A surface that sets acidic side chains directly beside hydrophobic ones poses a double problem: a binder must cover the nonpolar atoms without stranding a carboxylate away from water or a polar partner. The single-stranded DNA-binding protein of an Elusimicrobiota bacterium presents such a site, built from a helix and neighboring strands, and the binder here is an antibody Fv.

Target sequence: MVVQSYDENKVVLSGRLVQDPVLKYTLSKTPVLRFTLAVNTFYKDKKETLYIPVVAYSELALEVSSLIKKGTRIRVEGRLVNRKIKFSNEEEHKLVEVVANKIEVFAK

Starting Fv: VH: QVQLVESGGGVVQPGRSLRLSCAASGFTEITLSMHWVRQAPGKGLEWVAVIFVPNNVKYYADSVKGRFTISRDNSKNTLYLQMNSLRAEDTAVYYCARYVLKSPYTVTTRWIWGQGTMVTVSS VL: DIQMTQSPSTLSASVGDRVTITCRASQSIQYNLAWYQQKPGKAPKLLIYKADKLESGVPLRFSGSGSGTEFTLTISSLQPDDFATYYCQQSFSLYTFGQGTKVEIK

Here is the predicted structure of the unmutated complex.
Amino acid sequence: MVVQSYDENKVVLSGRLVQDPVLKYTLSKTPVLRFTLAVNTFYKDKKETLYIPVVAYSELALEVSSLIKKGTRIRVEGRLVNRKIKFSNEEEHKLVEVVANKIEVFAK
Amino acid sequence: QVQLVESGGGVVQPGRSLRLSCAASGFTEITLSMHWVRQAPGKGLEWVAVIFVPNNVKYYADSVKGRFTISRDNSKNTLYLQMNSLRAEDTAVYYCARYVLKSPYTVTTRWIWGQGTMVTVSS
Amino acid sequence: DIQMTQSPSTLSASVGDRVTITCRASQSIQYNLAWYQQKPGKAPKLLIYKADKLESGVPLRFSGSGSGTEFTLTISSLQPDDFATYYCQQSFSLYTFGQGTKVEIK
């Protein structure tokens, strides 16, 4: 049995895109695809919606960029990370987002 | 069946220009990116240029930036490499390659390569 | 630029040998790694994509493993058709090839 020497950080989500994703490229020329998933679940018979930012990089970003749009249902496997963003007033805020390592597209 | 066929290679003097073409046929897959890769005689593979299809964004290796231009003509399903100010070190076999999506519902992909065309730059 | 370093540069082996070629990236490329086989006068032939996925039509004796910065191509039982030069290629940030590993008859 192998004992792990580091913490685990794995997430699996399914949901629908809230808006069309936009493919961009980093300064290091890596493709980047960003979007937000709406993940609907029920807790104590109440519907709860998680809105979670997702980012895909490199070939994964390129591969799915033409396959997913607003309303597309997908399954994402990845890890949670913090991302700093600056507003126009130069304040920095931290967001939690998913860095995807696998994306599956469901039929509608 | 999918084929990539390069053409336009030849022998040219330094400082001259040459335009390579890569004709594609038999494609049913979605093309994600298009590439030129070269190999000098007896040497390894060197990536030269890419077009990312979704945005038509282009990037070049530093060794050719400013001298080479990658372009495409969708109506002819053809990729081009315009090579200006050629140097002896540009002597190589030039391959075109495509990164394609096999299925719109699965994230399965492959690389497809042409046979290469030889460019010789010498006095 | 992401540098890709292969080892060994040259490898002598006999038919039936297990052959292992390694490829190291100067920074994490996640799983964005392909392996190619090239014979003299021929275009490169894709063997492995996304680090460990076997391309259609490639014999099962070929396998890939690794992620992040260290990757391995393994030929479980070398055949006469496998004497060639092998390249790794990263596709995380643009594209870079390793310098190649020539597999020769012992």

Binder residues are marked HC (heavy chain) or LC (light chain), with numbering sequential along each chain. At the outset, the second HC loop lies over target L23, Y25, P31 and L62, while the third HC loop and the LC share target E59 and E63. All structures and outcomes are computed predictions, with nothing measured in the laboratory. Each design is made from, and compared with, the best so far, called the incumbent.

## Design 1: HC P54T and LC F92Y

The edits are HC P54T and LC F92Y, and predicted binding worsens. In the incumbent, the proline rests on target L23 and L62, and the phenylalanine's backbone hydrogen-bonds to target T30 and S58. The variant cannot be placed reliably, and this design alone assigns the loss to neither edit.

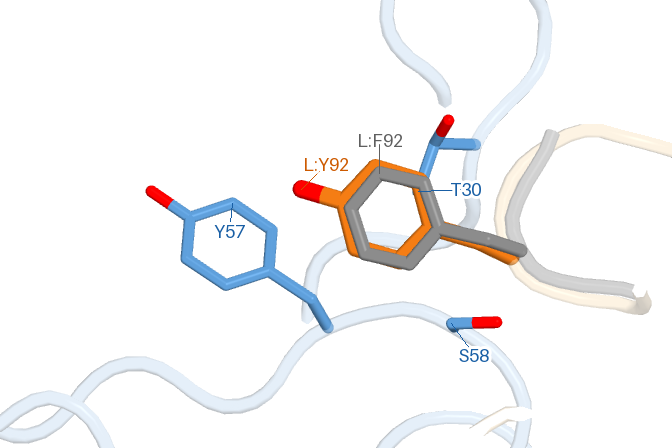
LC F92Y beside target T30, Y57 and S58, with the old side chain gray, the new one orange and target residues blue. Here and below, any dashes link polar atoms that lie close in one sampled model; the text follows the consensus of the predictions, so the two can differ.

## Design 2: HC Y105F and LC S91T

Introducing HC Y105F and LC S91T leaves predicted affinity about unchanged. Threonine preserves serine's hydroxyl and the hydrogen bonds to target S58 and E59. The HC ring trades a glancing contact with target V105 for packing on A107, while HC N55 stops packing against target L23. Neither edit is kept.

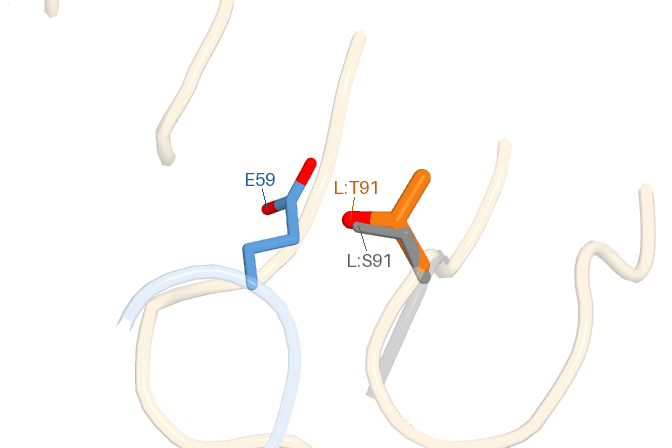
LC S91T beside target E59.

## Design 3: HC L32Y

With HC L32Y in place, modelled binding is far weaker than for the incumbent. The leucine, in the first HC loop, sits against target L62 and E63 on the helix. Tyrosine yields no dependable binding arrangement, plausibly because its long, rigid ring does not fit that space.

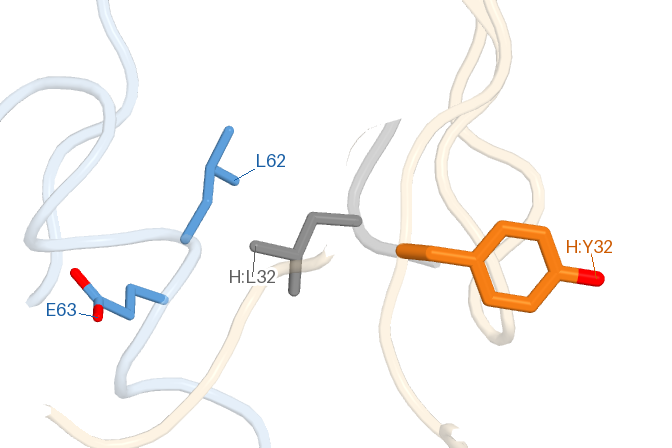
HC L32Y beside target L62 and E63.

## Design 4: LC F92Y

As a variant of the incumbent, LC F92Y alone is predicted to be about equally effective, and is not kept. Packing and the backbone hydrogen bond at target S58 persist, though the bond to target T30 goes. This tolerance suggests that design 1 suffers from HC P54T, alone or in combination.

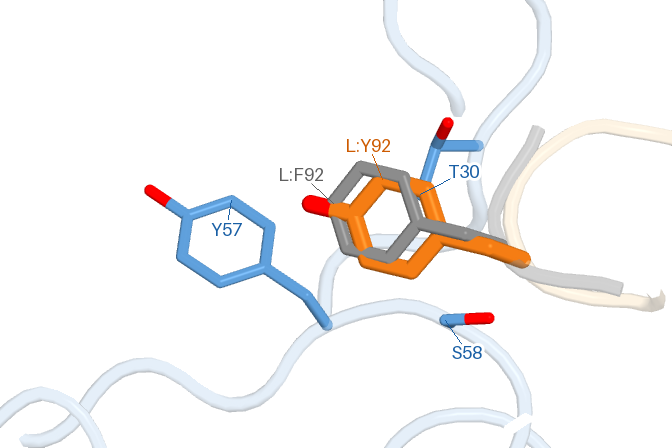
LC F92Y beside target T30, Y57 and S58.

## Design 5: LC N32K

The LC N32K variant is expected to lose a great deal of affinity. The asparagine, in the first LC loop, only brushes target S58 and E59. Lysine might seem a natural partner for the glutamate, yet no convincing complex emerges. There may be too little room for a long, charged side chain.

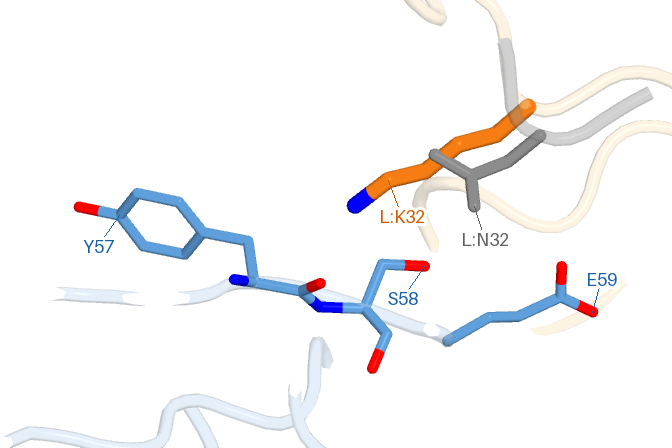
LC N32K, laid onto the earlier design's pose, beside target Y57, S58 and E59.

## Design 6: HC Y105I

The binder bearing HC Y105I is modelled to engage the target about as tightly as the incumbent, which stays. Tyrosine grazes target V105, and isoleucine makes no lasting contact. An aromatic ring appears dispensable at this point in the third HC loop.

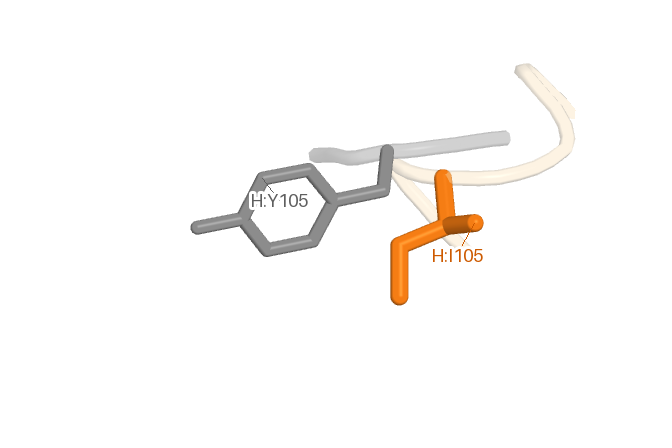
HC Y105I, with no target residue near enough to draw.

## Design 7: HC F52Y

Here the edit is HC F52Y, and predicted binding improves, making this the new incumbent. Both rings lie against target Y25, P31 and L62. The hydroxyl may suit the patch's solvent-facing edge, but no new hydrogen bond appears, and the contacts do not explain the gain.

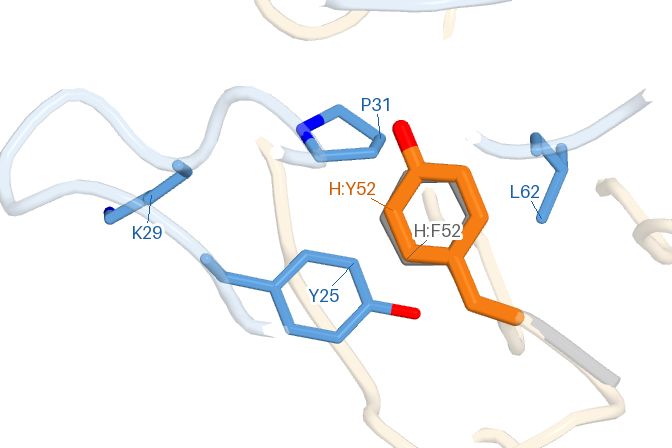
HC F52Y among target Y25, K29, P31 and L62.

## Design 8: HC Y99H

Introducing HC Y99H leaves computed affinity essentially unchanged, and the incumbent stands. Tyrosine packs against target E59 and hydrogen-bonds to E63, whereas the shorter histidine scarcely reaches either. That bond seems to contribute little, perhaps because target E63 already has a salt bridge to LC K50.

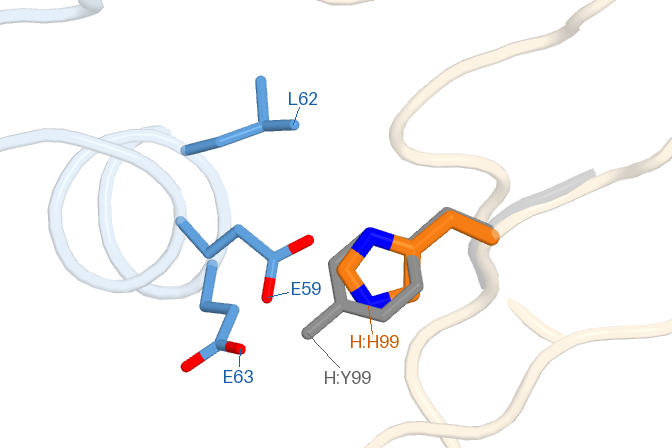
HC Y99H beside target E59, L62 and E63.

## Design 9: HC S33P

With HC S33P in place, predicted binding is far weaker. Serine has only marginal contact with target L62, yet the proline variant finds no reliable placement. Proline removes a backbone NH and restricts backbone angles, so it may distort the loop that presents neighboring HC L32.

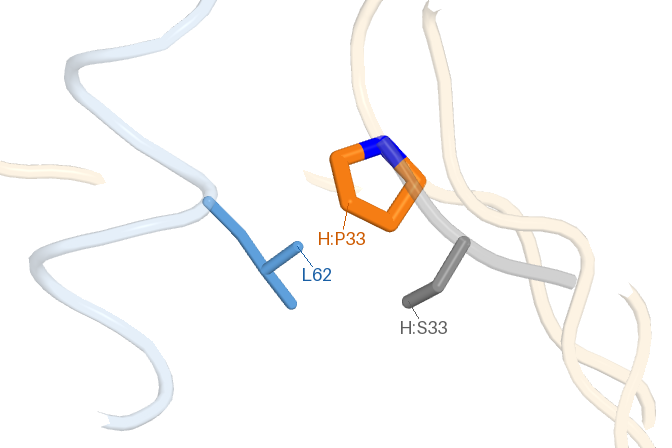
HC S33P beside target L62.

## Design 10: HC V57L

As a variant of the incumbent, HC V57L is predicted to be a weaker binder. Leucine still meets target Y25, but HC Y59 loses its packing on that ring, and HC N55 loses its hydrogen bond to the target L23 backbone. Although HC P104 gains contact with target L67, the larger side chain appears to unsettle its own neighbors.

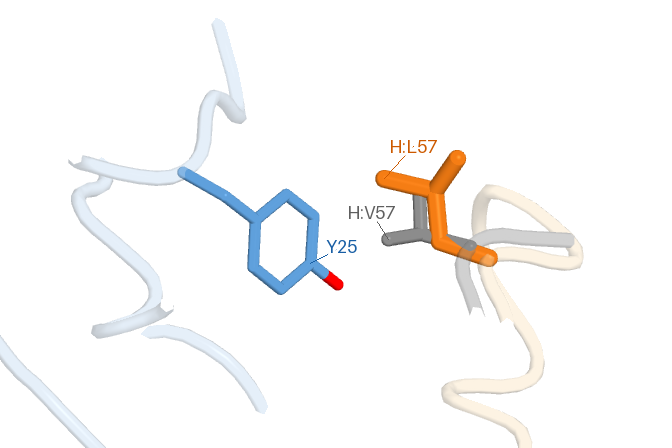
HC V57L beside target Y25.

## Design 11: HC L101I

The HC L101I variant is expected to keep roughly the incumbent's affinity, and is not carried forward. Either isomer rests against target L67 at the end of the helix, suggesting that this hydrophobic contact tolerates a shift in branching.

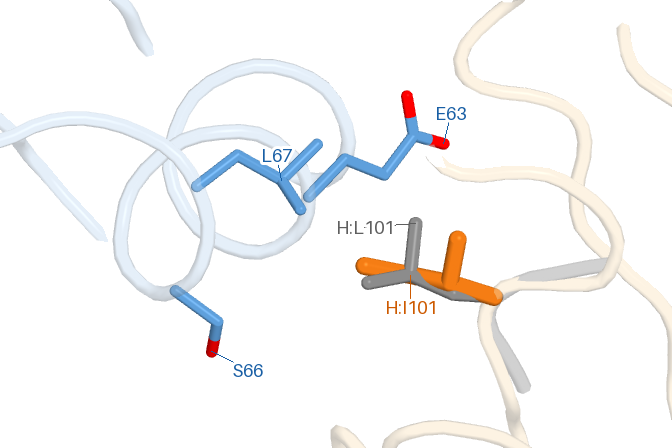
HC L101I beside target E63, S66 and L67.

## Design 12: HC T109S

The binder bearing HC T109S is modelled to engage the target more tightly, and becomes the incumbent. Threonine only packs against target E63; serine keeps that contact and adds a hydrogen bond. Removing the methyl group may free the hydroxyl to face the carboxylate. Elsewhere, HC P104 gains packing on target L67, and LC N32 a hydrogen bond to target S58.

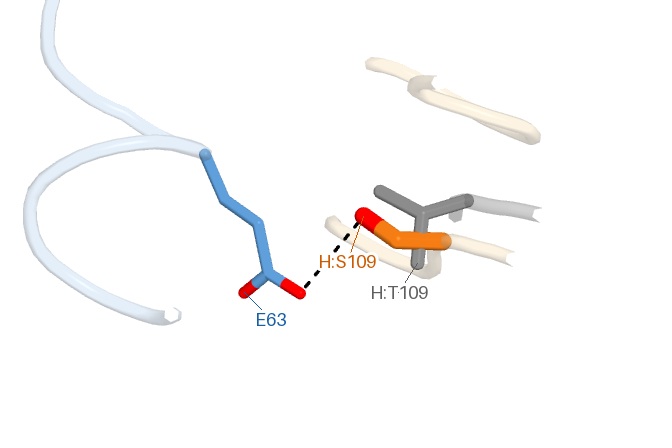
HC T109S beside target E63.

## Design 13: HC N55L and HC Y99H

This design pairs HC N55L with HC Y99H, and predicted binding improves, so both enter the incumbent. Leucine gives up asparagine's hydrogen bonds to target Y25 and the L23 backbone but still covers the tyrosine ring. Histidine retains packing on target E59 and loses the bond to E63.

Other bonds rearrange: the HC P54 backbone now bonds to target Y25, and HC Y105 pairs backbone to backbone with target V105, while LC N32 and LC S91 lose bonds to target S58, and LC F92 to target T30. Histidine's neutral showing in design 8 hints that leucine's nonpolar surface helps, but the background differs and neither edit is isolated here.

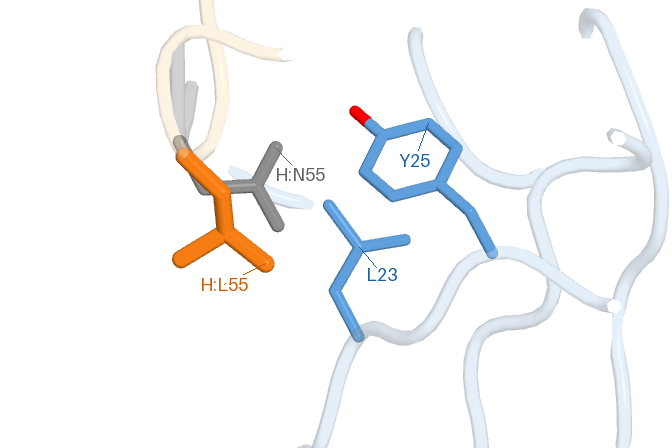
HC N55L beside target L23 and Y25.

## Design 14: LC I29V

Introducing LC I29V leaves predicted affinity much the same, and the edit is dropped. Neither side chain makes steady contact with the target from the first LC loop. The LC F92 backbone regains its bond to target T30 without evident benefit.

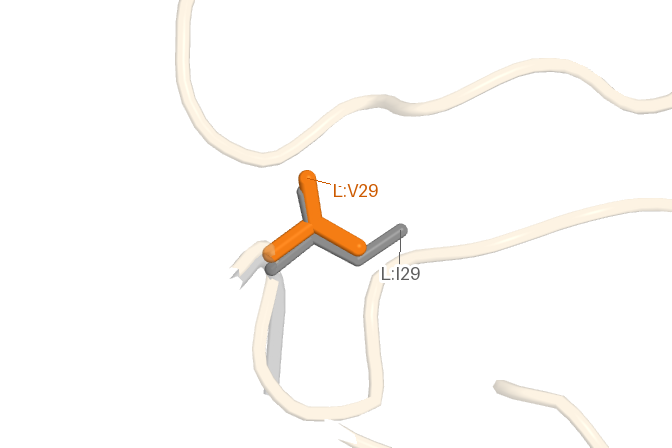
LC I29V, with no target residue near enough to draw.

## Design 15: HC Y52R and HC L55A

With HC Y52R and HC L55A in place, computed binding is weaker than for the incumbent. Arginine still touches target Y25 and L62 but misses P31, and alanine falls short of target Y25. HC P54 also loses its packing on target L23 and L62 and its bond to Y25. Despite a new bond from LC N32 to the target E59 backbone, poorer hydrophobic coverage probably dominates, though the two edits' shares are unknown.

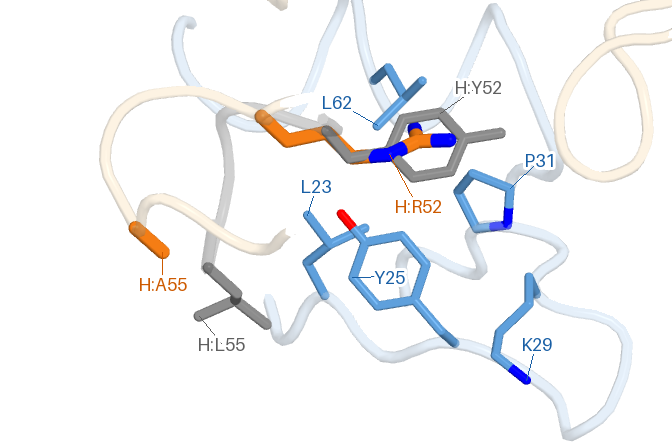
HC Y52R and HC L55A among target L23, Y25, K29, P31 and L62.

## Design 16: HC T31D

As a variant of the incumbent, HC T31D is predicted to bind about equally well, and is not kept. Neither residue holds a contact with the target, so the added charge probably stays in solvent, clear of the acidic helix.

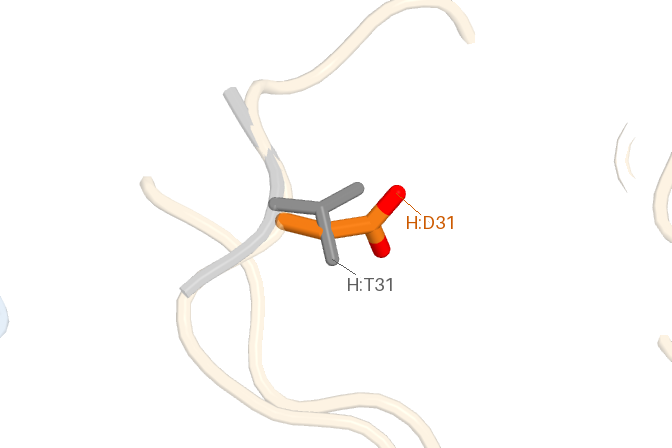
HC T31D, with no target residue near enough to draw.

## The resulting binder

The best design overall is design 13, carrying HC F52Y, N55L, Y99H and T109S. Its predicted binding is far better than the starting Fv's, with moderate confidence in the modelled interface.

Final Fv: VH: QVQLVESGGGVVQPGRSLRLSCAASGFTEITLSMHWVRQAPGKGLEWVAVIYVPLNVKYYADSVKGRFTISRDNSKNTLYLQMNSLRAEDTAVYYCARHVLKSPYTVTSRWIWGQGTMVTVSS VL: DIQMTQSPSTLSASVGDRVTITCRASQSIQYNLAWYQQKPGKAPKLLIYKADKLESGVPLRFSGSGSGTEFTLTISSLQPDDFATYYCQQSFSLYTFGQGTKVEIK

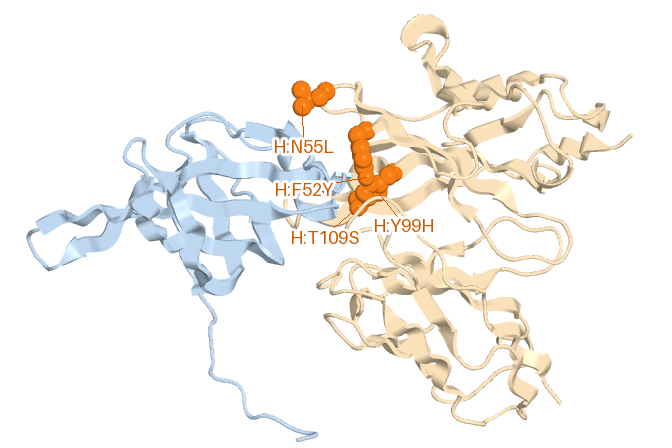
The whole final complex, with the target pale blue, the binder pale orange and side chains that differ from the start as orange spheres.

## What the site asks of a binder

Over target L23, Y25, P31 and L62, the predictions favor a close-fitting, largely nonpolar cover: tyrosine at HC 52, proline at HC 54 and compact valine at HC 57, alongside HC Y59 and leucine at HC 55, the last tested only with HC H99. Along the helix, they favor leucine at HC 32 and accept leucine or isoleucine at HC 101.

For the carboxylates, they favor small hydroxyl donors: serine at HC 109 for target E63, beside the untested salt bridge from LC K50, and serine or threonine at LC 91 for target E59. HC 99 accepts tyrosine or histidine, LC 92 phenylalanine or tyrosine, and HC 31, HC 105 and LC 29 tolerate the edits tried.

The predictions disfavor extra bulk at HC 57 and arginine at HC 52 combined with alanine at HC 55. They weigh most heavily against tyrosine at HC 32, proline at HC 33 and lysine at LC 32, all close to the helix, where even a residue with little direct contact may have little freedom to change.